Substitutions in an antibody Fv directed against Paenibacillus thioredoxin

The site on Paenibacillus thioredoxin posed a mixed chemical problem. Nonpolar helical side chains lay among charged ones, beside an acidic C-terminal tail, so an antibody had to cover hydrophobic surface while accommodating groups that are costly to remove from water. Binding was never measured, and all structures and effects described here came from computational prediction.

The target sequence was: MAIQHATDQNFNQLVQGNGVTVVNFWASWCGPCRMYAPILEAFANEAEGKVSVIKVNVDENPVTSAQYSIMSIPSTLIFQNSTLKYKETGILPARTLRTLVTGEAE

The starting Fv was: VH: QVQLVQSGAEVKKPGASVKVSCKASGYTSDYSYMHWVRQAPGQGLEWMGRIFPGDGKTKYAPRLQDRVTMTRDTSTSTVYMELSSLRSEDTAVYYCARLRQVYDFGMAVWGQGTTVTVSS VL: DVVMTQSPLSLPVTLGQPASISCKSSQSLLSRIAGNALNWFQQRPGQSPRRLIYKASDRASGVPDRFSGSGSGTDFTLKISRVEAEDVGVYYCMQSLHLPYTFGQGTRLEIK

In silico complex, binder last:
């Protein structure tokens, strides 16, 4: 399963550990989130077993959303070794996701 | 943690080809480019190219692009660099390396190097 | 190609004294997404290179804090606050923003 769905109860566990985790905050009422979903899904499939991708529904997970001051969606956070390294609002192109994770432009 | 282990030294004649392997061990996978860098005796470092193992896409240094080919075998976590039409000037130590990952604290890793000697 | 120019090319230093190496690039290495794409490598005699600094100023894991990097855009500096005998070797800067990636010529650090 390429994408996991986090809850307020397990989010901290899911972003802890070694490696890179890409987190998307979203909601079902969010049109731009529906546009971003296939981009995230393609990235998650390409990076399966190498990069963790998780999604957080902001309506169902207000604690996590507040913890990271999520004020608009979609939002993308990138954690490395349990440390937040990147936070940006909006839809990220697939090549931007790869660049953020690899550190090298295509 | 991650180690890059390269194939052994090679002695070749001018005009031949050489294929050097680089296997990632102690690590199951990495979402990162693999680079090849060479160093002629007593000289500095020259970037040869890179491959992304996930999709096999490559970029080569323009000076070498007509002679270098990089490939990968995802089942064994191994990448290969092949240099054809060898000349004495290709005598060098060839390194595979992971050179950069933006969020990778200290994960730049170099292989032990493979000496390739081209002599008549 | 982006030209990377190191100075000095030879750097004799007394043990315990500071050392400083300059690296200048012919093009800016600052990117909006990745910051300054400038790396410093150390190559001890007979060994593979090892990364000291990435993103111009971030120290790689396991690198002693006597090593520091600074600079932005086109002008970068590697400093060693107190040179130790194990620091002997050749130091390379490398830019990783523009293909082909390119290295400086190297700076040979020696104990005098």
């Amino acid at each position: 399963m390429a994408i996991q769905h986090a809850t307020d109860q397990n989010f901290n566990q899911l972003v802890q550990g070694n490696g890179v985790t890409v987190v998307n905050f979203w909601a079902s009422w969010c049109g731009p989130c529906r546009m971003y979903a296939p981009i995230l899904e393609a990235f998650a499939n390409e990076a399966e077993g190498k990069v963790s991708v998780i999604k957080v529904n902001v309506d169902e997970n207000p604690v996590t959303s507040a913890q990271y001051s999520i004020m608009s969606i979609p939002s993308t956070l990138i954690f490395q070794n349990s440390t937040l390294k990147y936070k940006e609002t909006g839809i990220l192109p697939a090549r931007t996701l790869r660049t953020l994770v690899t550190g090298e432009a295509e | 943690q991650v180690q890059l282990v390269q194939s052994g030294a090679e002695v070749k004649k001018p005009g031949a080809s050489v294929k050097v392997s680089c296997k990632a061990s102690g690590y199951t996978s990495d979402y990162s480019y693999m680079h090849w860098v060479r160093q002629a005796p007593g000289q500095g470092l020259e970037w040869m190219g890179r491959i992304f193992p996930g999709d096999g896409k490559t970029k080569y240094a323009p000076r070498l692009q007509d002679r270098v080919t990089m490939t990968r075998d995802t089942s064994t976590s191994t990448v290969y660099m092949e240099l054809s039409s060898l000349r004495s000037e290709d005598t060098a130590v060839y390194y595979c390396a992971r050179l950069r990952q933006v969020y990778d604290f200290g994960m730049a890793v170099w292989g032990q190097g493979t000496t390739v000697t081209v002599s008549s | 190609d982006v030209v990377m120019t190191q100075s000095p090319l030879s750097l004799p230093v007394t043990l315990g004294q500071p050392a400083s190496i300059s690296c200048k690039s012919s093009q800016s290495l600052l990117s909006r997404i990745a910051g300054n794409a400038l790396n410093w490598f150390q190559q001890r005699p007979g060994q593979s290179p090892r990364r000291l600094i990435y993103k111009a100023s971030d120290r790689a894991s396991g690198v002693p804090d006597r090593f520091s990097g600074s600079g932005s855009g086109t002008d970068f500096t590697l400093k060693i606050s107190r040179v130790e005998a194990e620091d002997v070797g050749v130091y390379y800067c490398m830019q990783s923003l523009h293909l082909p990636y390119t290295f400086g010529q190297g700076t040979r650090l020696e104990i005098k």

Residues were numbered sequentially along each chain, without an antibody numbering scheme. Each mutant was compared with the parent sequence, meaning the best design up to that point.

Light-chain I33->V left predicted binding about the same. The isoleucine in CDR-L1 had rested against target L100, and the shorter valine kept that contact while also meeting T99. Either branched side chain apparently suited this patch, and the parent sequence was retained.

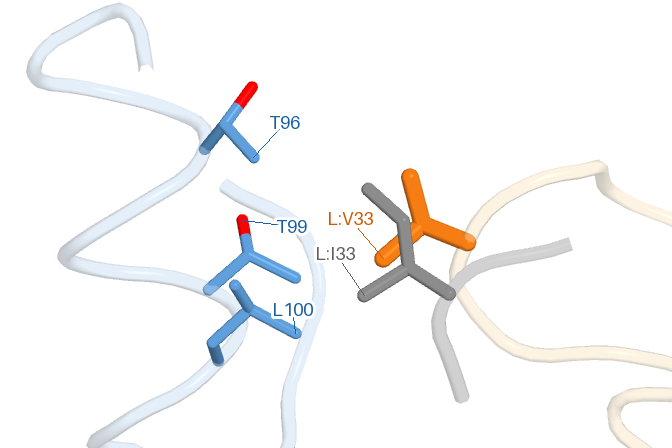
Light-chain I33->V is shown with the old side chain in gray, the new one in orange, and target T96, T99 and L100 in blue. These views use one predicted model apiece and draw its polar contacts as dashes; the text counts only contacts that most of the models share.

Light-chain Y101->N also made little difference to predicted binding. The CDR-L3 tyrosine had packed against target E104 and hydrogen-bonded to it, whereas asparagine made no lasting contact. Those interactions seemed dispensable in this background, but the substitution was not adopted.

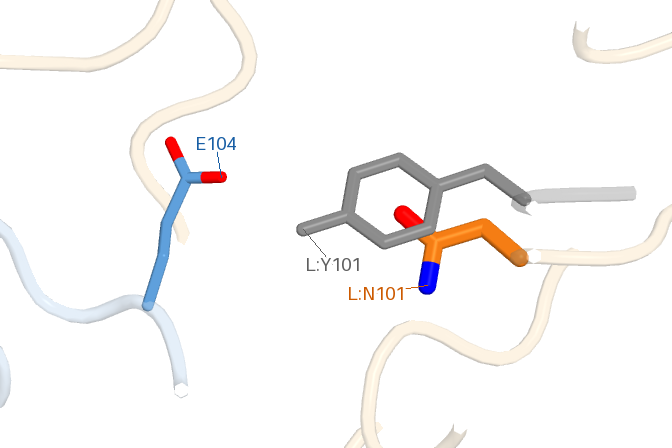
Light-chain Y101->N is shown beside target E104.

The heavy-chain Y31->I mutant was predicted to bind worse. In CDR-H1, the tyrosine had lain against target F43, E46, A47, K50, V51, R98, V101 and T102, with a hydrogen bond to E46. The mutant could not be placed reliably, but isoleucine presumably lacked the breadth and polar tip for this mixed surface.

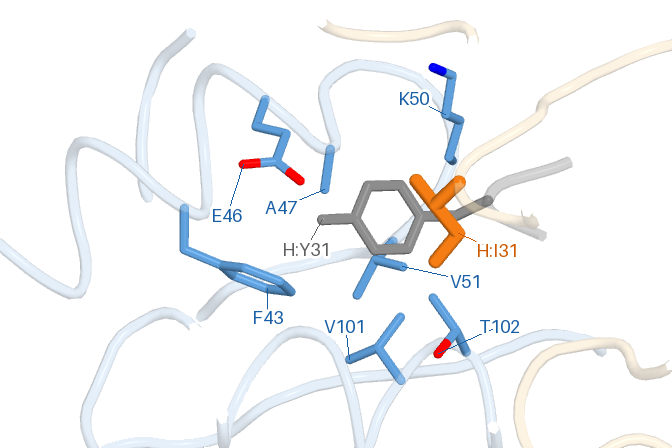
Heavy-chain Y31->I is shown among target F43, E46, A47, K50, V51, V101 and T102.

Combining heavy-chain Y31->R and R50->H gave a predicted loss. Besides removing the tyrosine ring, the pair replaced a CDR-H2 arginine that had formed a salt bridge with target E104 and a hydrogen bond to the A105 backbone. The new binding geometry was uncertain, and the two effects could not be separated.

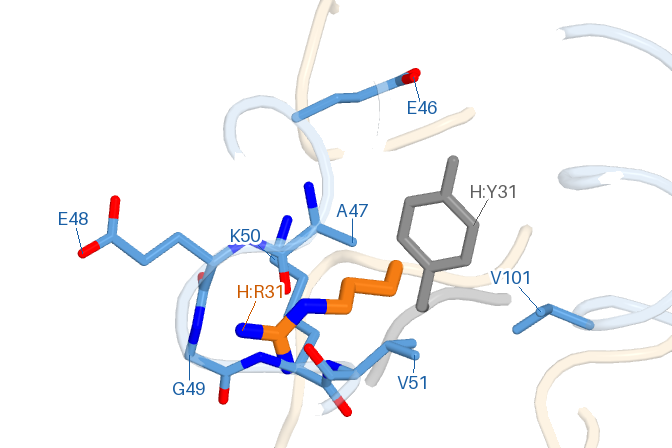
Heavy-chain Y31->R is overlaid on the earlier pose, near target E46 to V51 and V101.

With light-chain A34->R and H98->Q, the Fv was predicted to bind far better. Neither original residue had engaged the target consistently. The new CDR-L1 arginine lay against target G103 and E104, while the CDR-L3 glutamine grazed A105. Light-chain L99 and Y101 also gained contacts with target A105, and heavy-chain Y33 reached target R98, although heavy-chain R50 lost its salt bridge. Positive charge near the acidic tail plausibly helped, but neither substitution was tested alone. This mutant became the parent sequence.

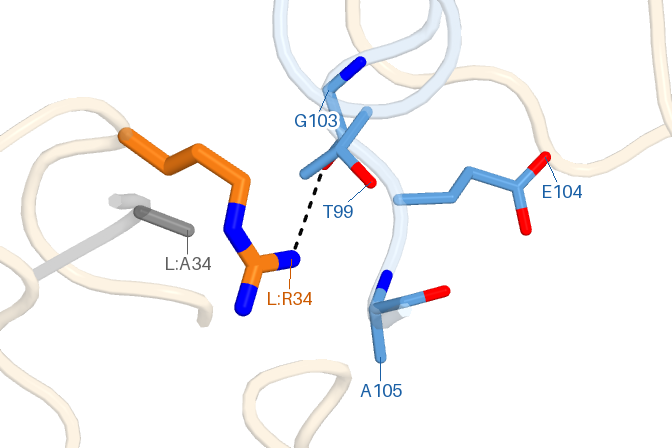
Light-chain A34->R is shown with target T99, G103, E104 and A105.

Heavy-chain V102->F with light-chain G35->R produced a predicted loss. In CDR-H3, phenylalanine extended the valine's contact with target G103 to T99 and E104 and added a backbone hydrogen bond. The arginine only brushed target K85 and Y86. Meanwhile, light-chain R34 and L99 lost their packing on the tail, suggesting that the new contacts displaced more useful ones.

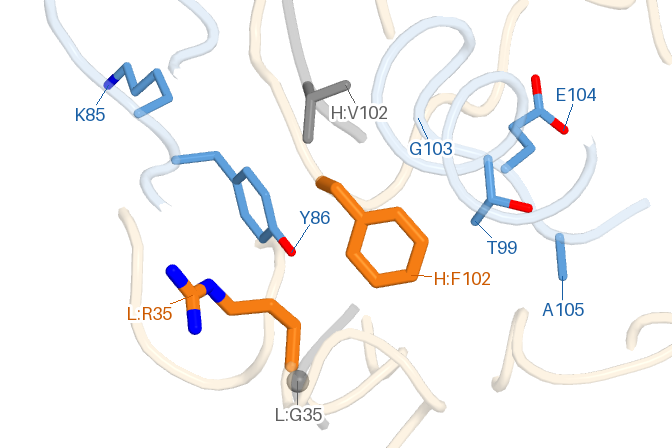
Heavy-chain V102->F and light-chain G35->R are shown near target K85, Y86, T99 and G103 to A105, with the old binder overlaid on the new pose.

The mutant carrying heavy-chain R100->K and light-chain Y101->E was predicted to bind far worse. The CDR-H3 arginine had lightly touched target T102 and E104, and the tyrosine had hydrogen-bonded to E104 and the A105 backbone. No dependable pose emerged. Repulsion between the new glutamate and the acidic tail was one possible cause, though the lysine may have contributed.

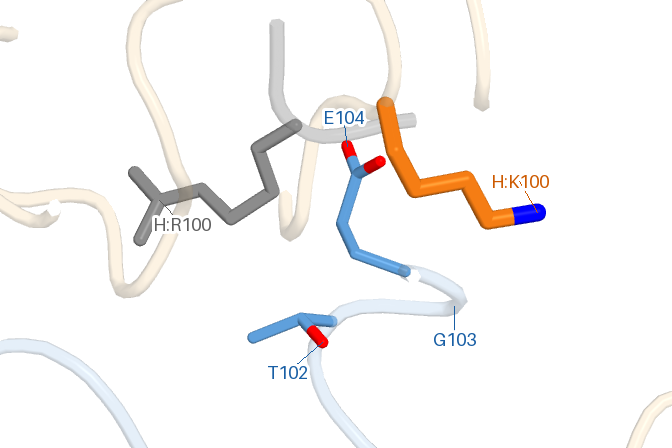
Heavy-chain R100->K is shown with target T102, G103 and E104.

Heavy-chain H35->Y and F105->N together led to a predicted loss. Tyrosine preserved the CDR-H1 histidine's packing and hydrogen bond with target E104, while asparagine in CDR-H3 exchanged packing on target N81 for a hydrogen bond. Light-chain L99 lost contact with target A105, but the contacts otherwise offered little explanation.

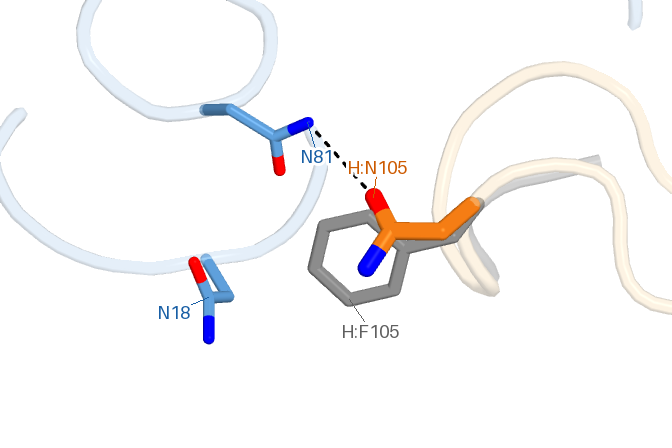
Heavy-chain F105->N is shown beside target N18 and N81.

Heavy-chain Y33->D caused a large predicted loss. This CDR-H1 tyrosine had covered target R98, T102 and E104. Aspartate formed salt bridges with target R95 and R98 but brought negative charge close to E104. Heavy-chain D55 lost its own bridge to target R98, and heavy-chain R50 and light-chain R34 lost tail contacts. The new ion pairs apparently could not compensate.

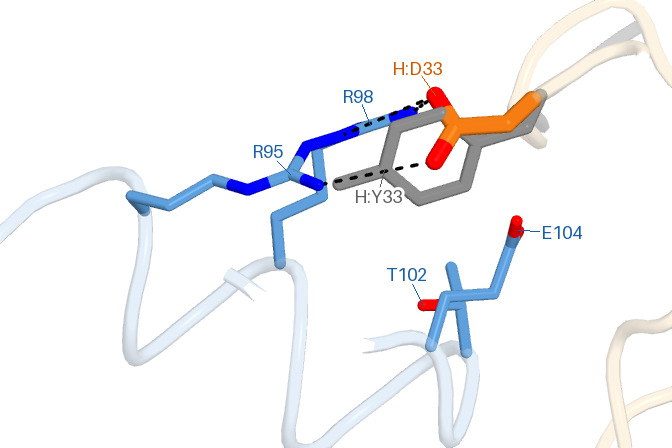
Heavy-chain Y33->D is shown among target R95, R98, T102 and E104.

The heavy-chain S29->N mutant was predicted to bind better. Serine in CDR-H1 had scarcely reached target K50, whereas the larger asparagine packed against it. In CDR-H3, heavy-chain R100 gained packing on target E104, and heavy-chain V102 on target V20 and V101, so the benefit may have been partly indirect. The substitution was carried into the parent sequence.

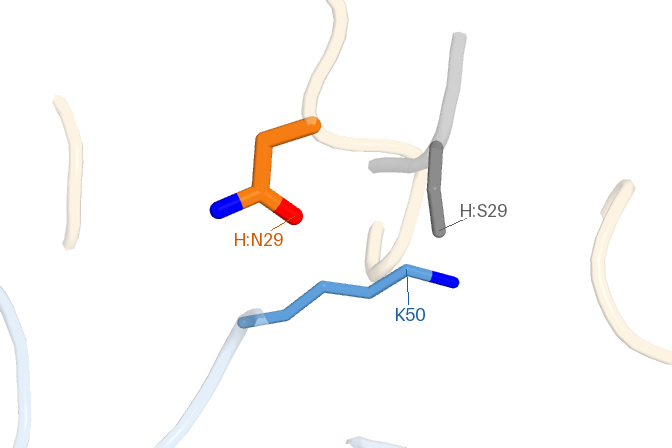
Heavy-chain S29->N is shown beside target K50, with the old binder overlaid on the new pose.

Pairing heavy-chain Y31->I with R100->T brought a large predicted loss. Isoleucine still met target F43, A47, V101 and T102 but gave up E46, K50, V51 and R98. Threonine maintained hydrogen bonding around target T102 and E104, while heavy-chain F52 and D55 disengaged from target R98. The smaller footprint fitted the earlier isoleucine result, although the threonine's share was unknown.

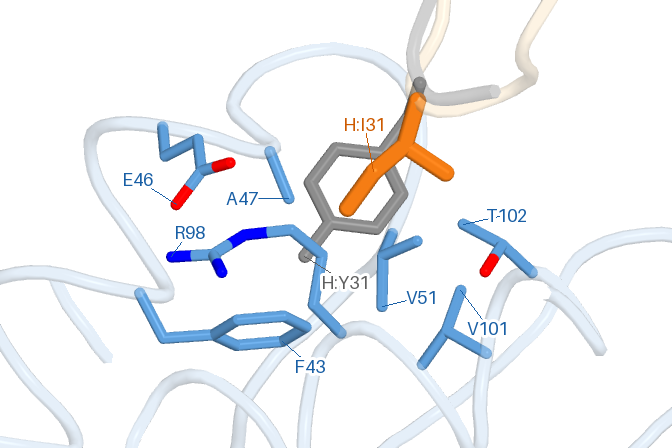
Heavy-chain Y31->I is shown with target F43, E46, A47, V51, R98, V101 and T102.

With heavy-chain L99->G and V102->D, both in CDR-H3, the Fv was predicted to bind far worse. Leucine had skimmed target E104, and valine had packed on V20 and V101 with a backbone hydrogen bond to Q80. Neither replacement held a contact, and the antibody adopted a different pose. Added loop flexibility or charge beside nonpolar surface could have been responsible.

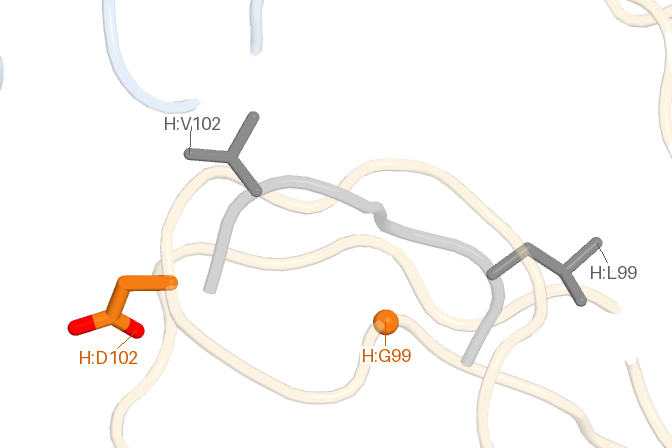
Heavy-chain V102->D and L99->G are shown with the old binder overlaid on the new pose and no target residue near enough to draw.

Heavy-chain V102->F with light-chain I33->Y left predicted binding essentially unchanged. Phenylalanine kept the contacts with target Q80 and V101, trading V20 for T102 and G103. Tyrosine added target T96 to the isoleucine's contacts with Y86 and L100. The rings seemed to fit without net benefit, and neither was kept.

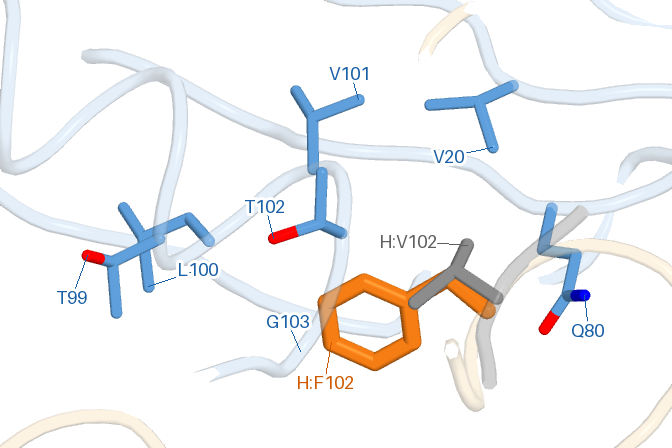
Heavy-chain V102->F is shown with target V20, Q80 and T99 to G103.

For heavy-chain R50->T and R100->Y, the result was a large predicted loss. Threonine dropped the hydrogen bond to the target A105 backbone, and tyrosine met G103 in place of T102 and E104. The pose shifted, separating heavy-chain N29 from target K50, and heavy-chain Y31 and Y33 from target R98. One or both arginines probably helped to align the antibody on the tail.

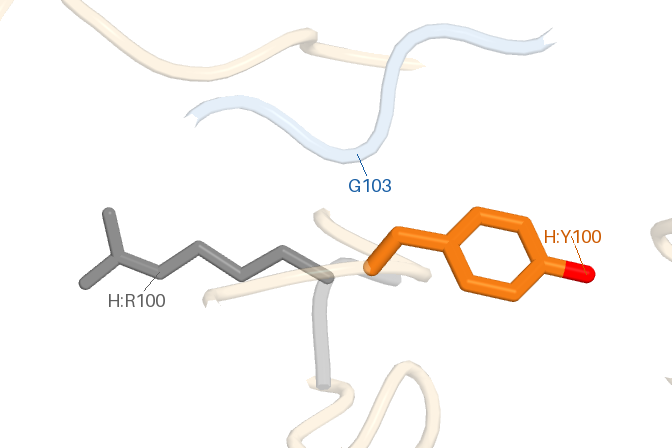
Heavy-chain R100->Y is shown beside target G103, with the old binder overlaid on the new pose.

Heavy-chain Q101->T and F105->G together yielded a predicted gain. The CDR-H3 glutamine had hydrogen-bonded to the backbone of target T102 and G103, which threonine merely grazed. Glycine gave up the phenylalanine's packing on target Q80 and N81. These sparser contacts did not explain the improvement. Both substitutions entered the parent sequence.

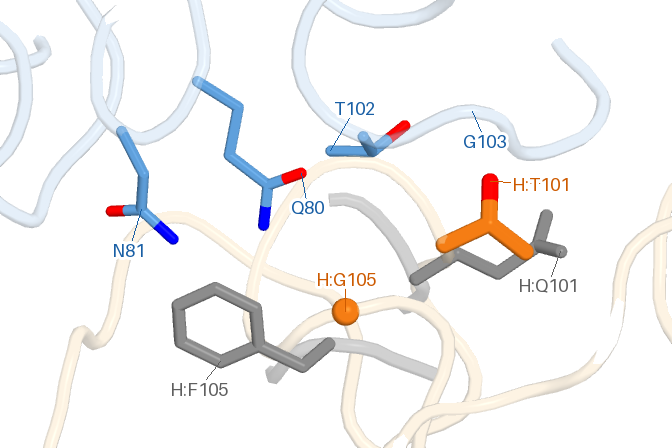
Heavy-chain Q101->T and F105->G are shown with target Q80, N81, T102 and G103.

The combination of heavy-chain R100->T and light-chain R34->G was predicted to bind far worse. Threonine touched target E104 but lacked the former backbone hydrogen bond to it and the contact with T102. Glycine removed packing on target T99 and G103. Light-chain R32 also lost a salt bridge with target E88, and light-chain L99 left target A105. Removing two long, cationic side chains likely spoiled the match to the acidic tail.

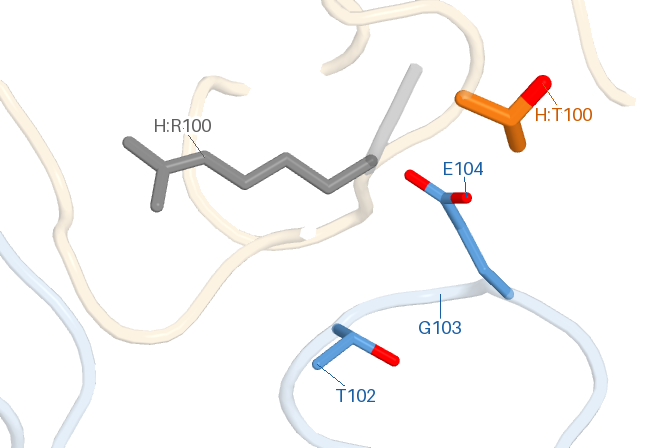
Heavy-chain R100->T is shown with target T102, G103 and E104.

Heavy-chain H35->F resulted in a large predicted loss. Phenylalanine still packed against target E104 but could not supply the histidine's hydrogen bond, probably leaving the carboxylate covered and short of a partner. A new contact between heavy-chain Y103 and target L100 did not rescue the mutant.

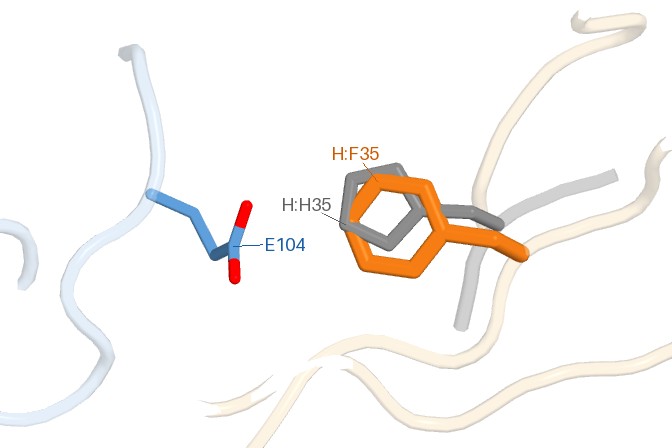
Heavy-chain H35->F is shown beside target E104.

The best design overall carried heavy-chain S29->N, Q101->T and F105->G with light-chain A34->R and H98->Q. It was predicted to bind far better than the starting Fv, and its interface was modelled with confidence.

Its sequence was: VH: QVQLVQSGAEVKKPGASVKVSCKASGYTNDYSYMHWVRQAPGQGLEWMGRIFPGDGKTKYAPRLQDRVTMTRDTSTSTVYMELSSLRSEDTAVYYCARLRTVYDGGMAVWGQGTTVTVSS VL: DVVMTQSPLSLPVTLGQPASISCKSSQSLLSRIRGNALNWFQQRPGQSPRRLIYKASDRASGVPDRFSGSGSGTDFTLKISRVEAEDVGVYYCMQSLQLPYTFGQGTRLEIK

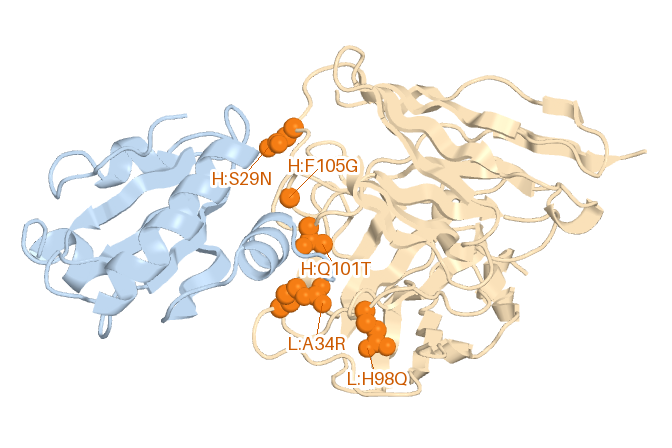
The final complex is shown with the target in pale blue, the binder in pale orange, and side chains that differ from the start as orange spheres.

On the helical surface, the predictions favored broad aromatic side chains with polar tips: heavy-chain Y31 across the patch around target F43, E46 and V101, and heavy-chain Y33 over target T102 and E104. Asparagine at heavy-chain position 29 extended this coverage to target K50, while heavy-chain F52 and D55 held target R98. Along the tail, they favored a hydrogen-bond donor for target E104 at heavy-chain position 35, together with arginines at heavy-chain positions 50 and 100 and light-chain position 34, although the arginines were only varied in double mutants.

Light-chain position 33 accepted aliphatic or aromatic side chains against target L100, and threonine and glycine were favored as a pair at heavy-chain positions 101 and 105. The changes to avoid, according to the predictions, were replacing the CDR-H1 tyrosines at the interface, stripping donors or positive charge from around the tail, and adding carboxylates near target E104 or the nonpolar V20 and V101.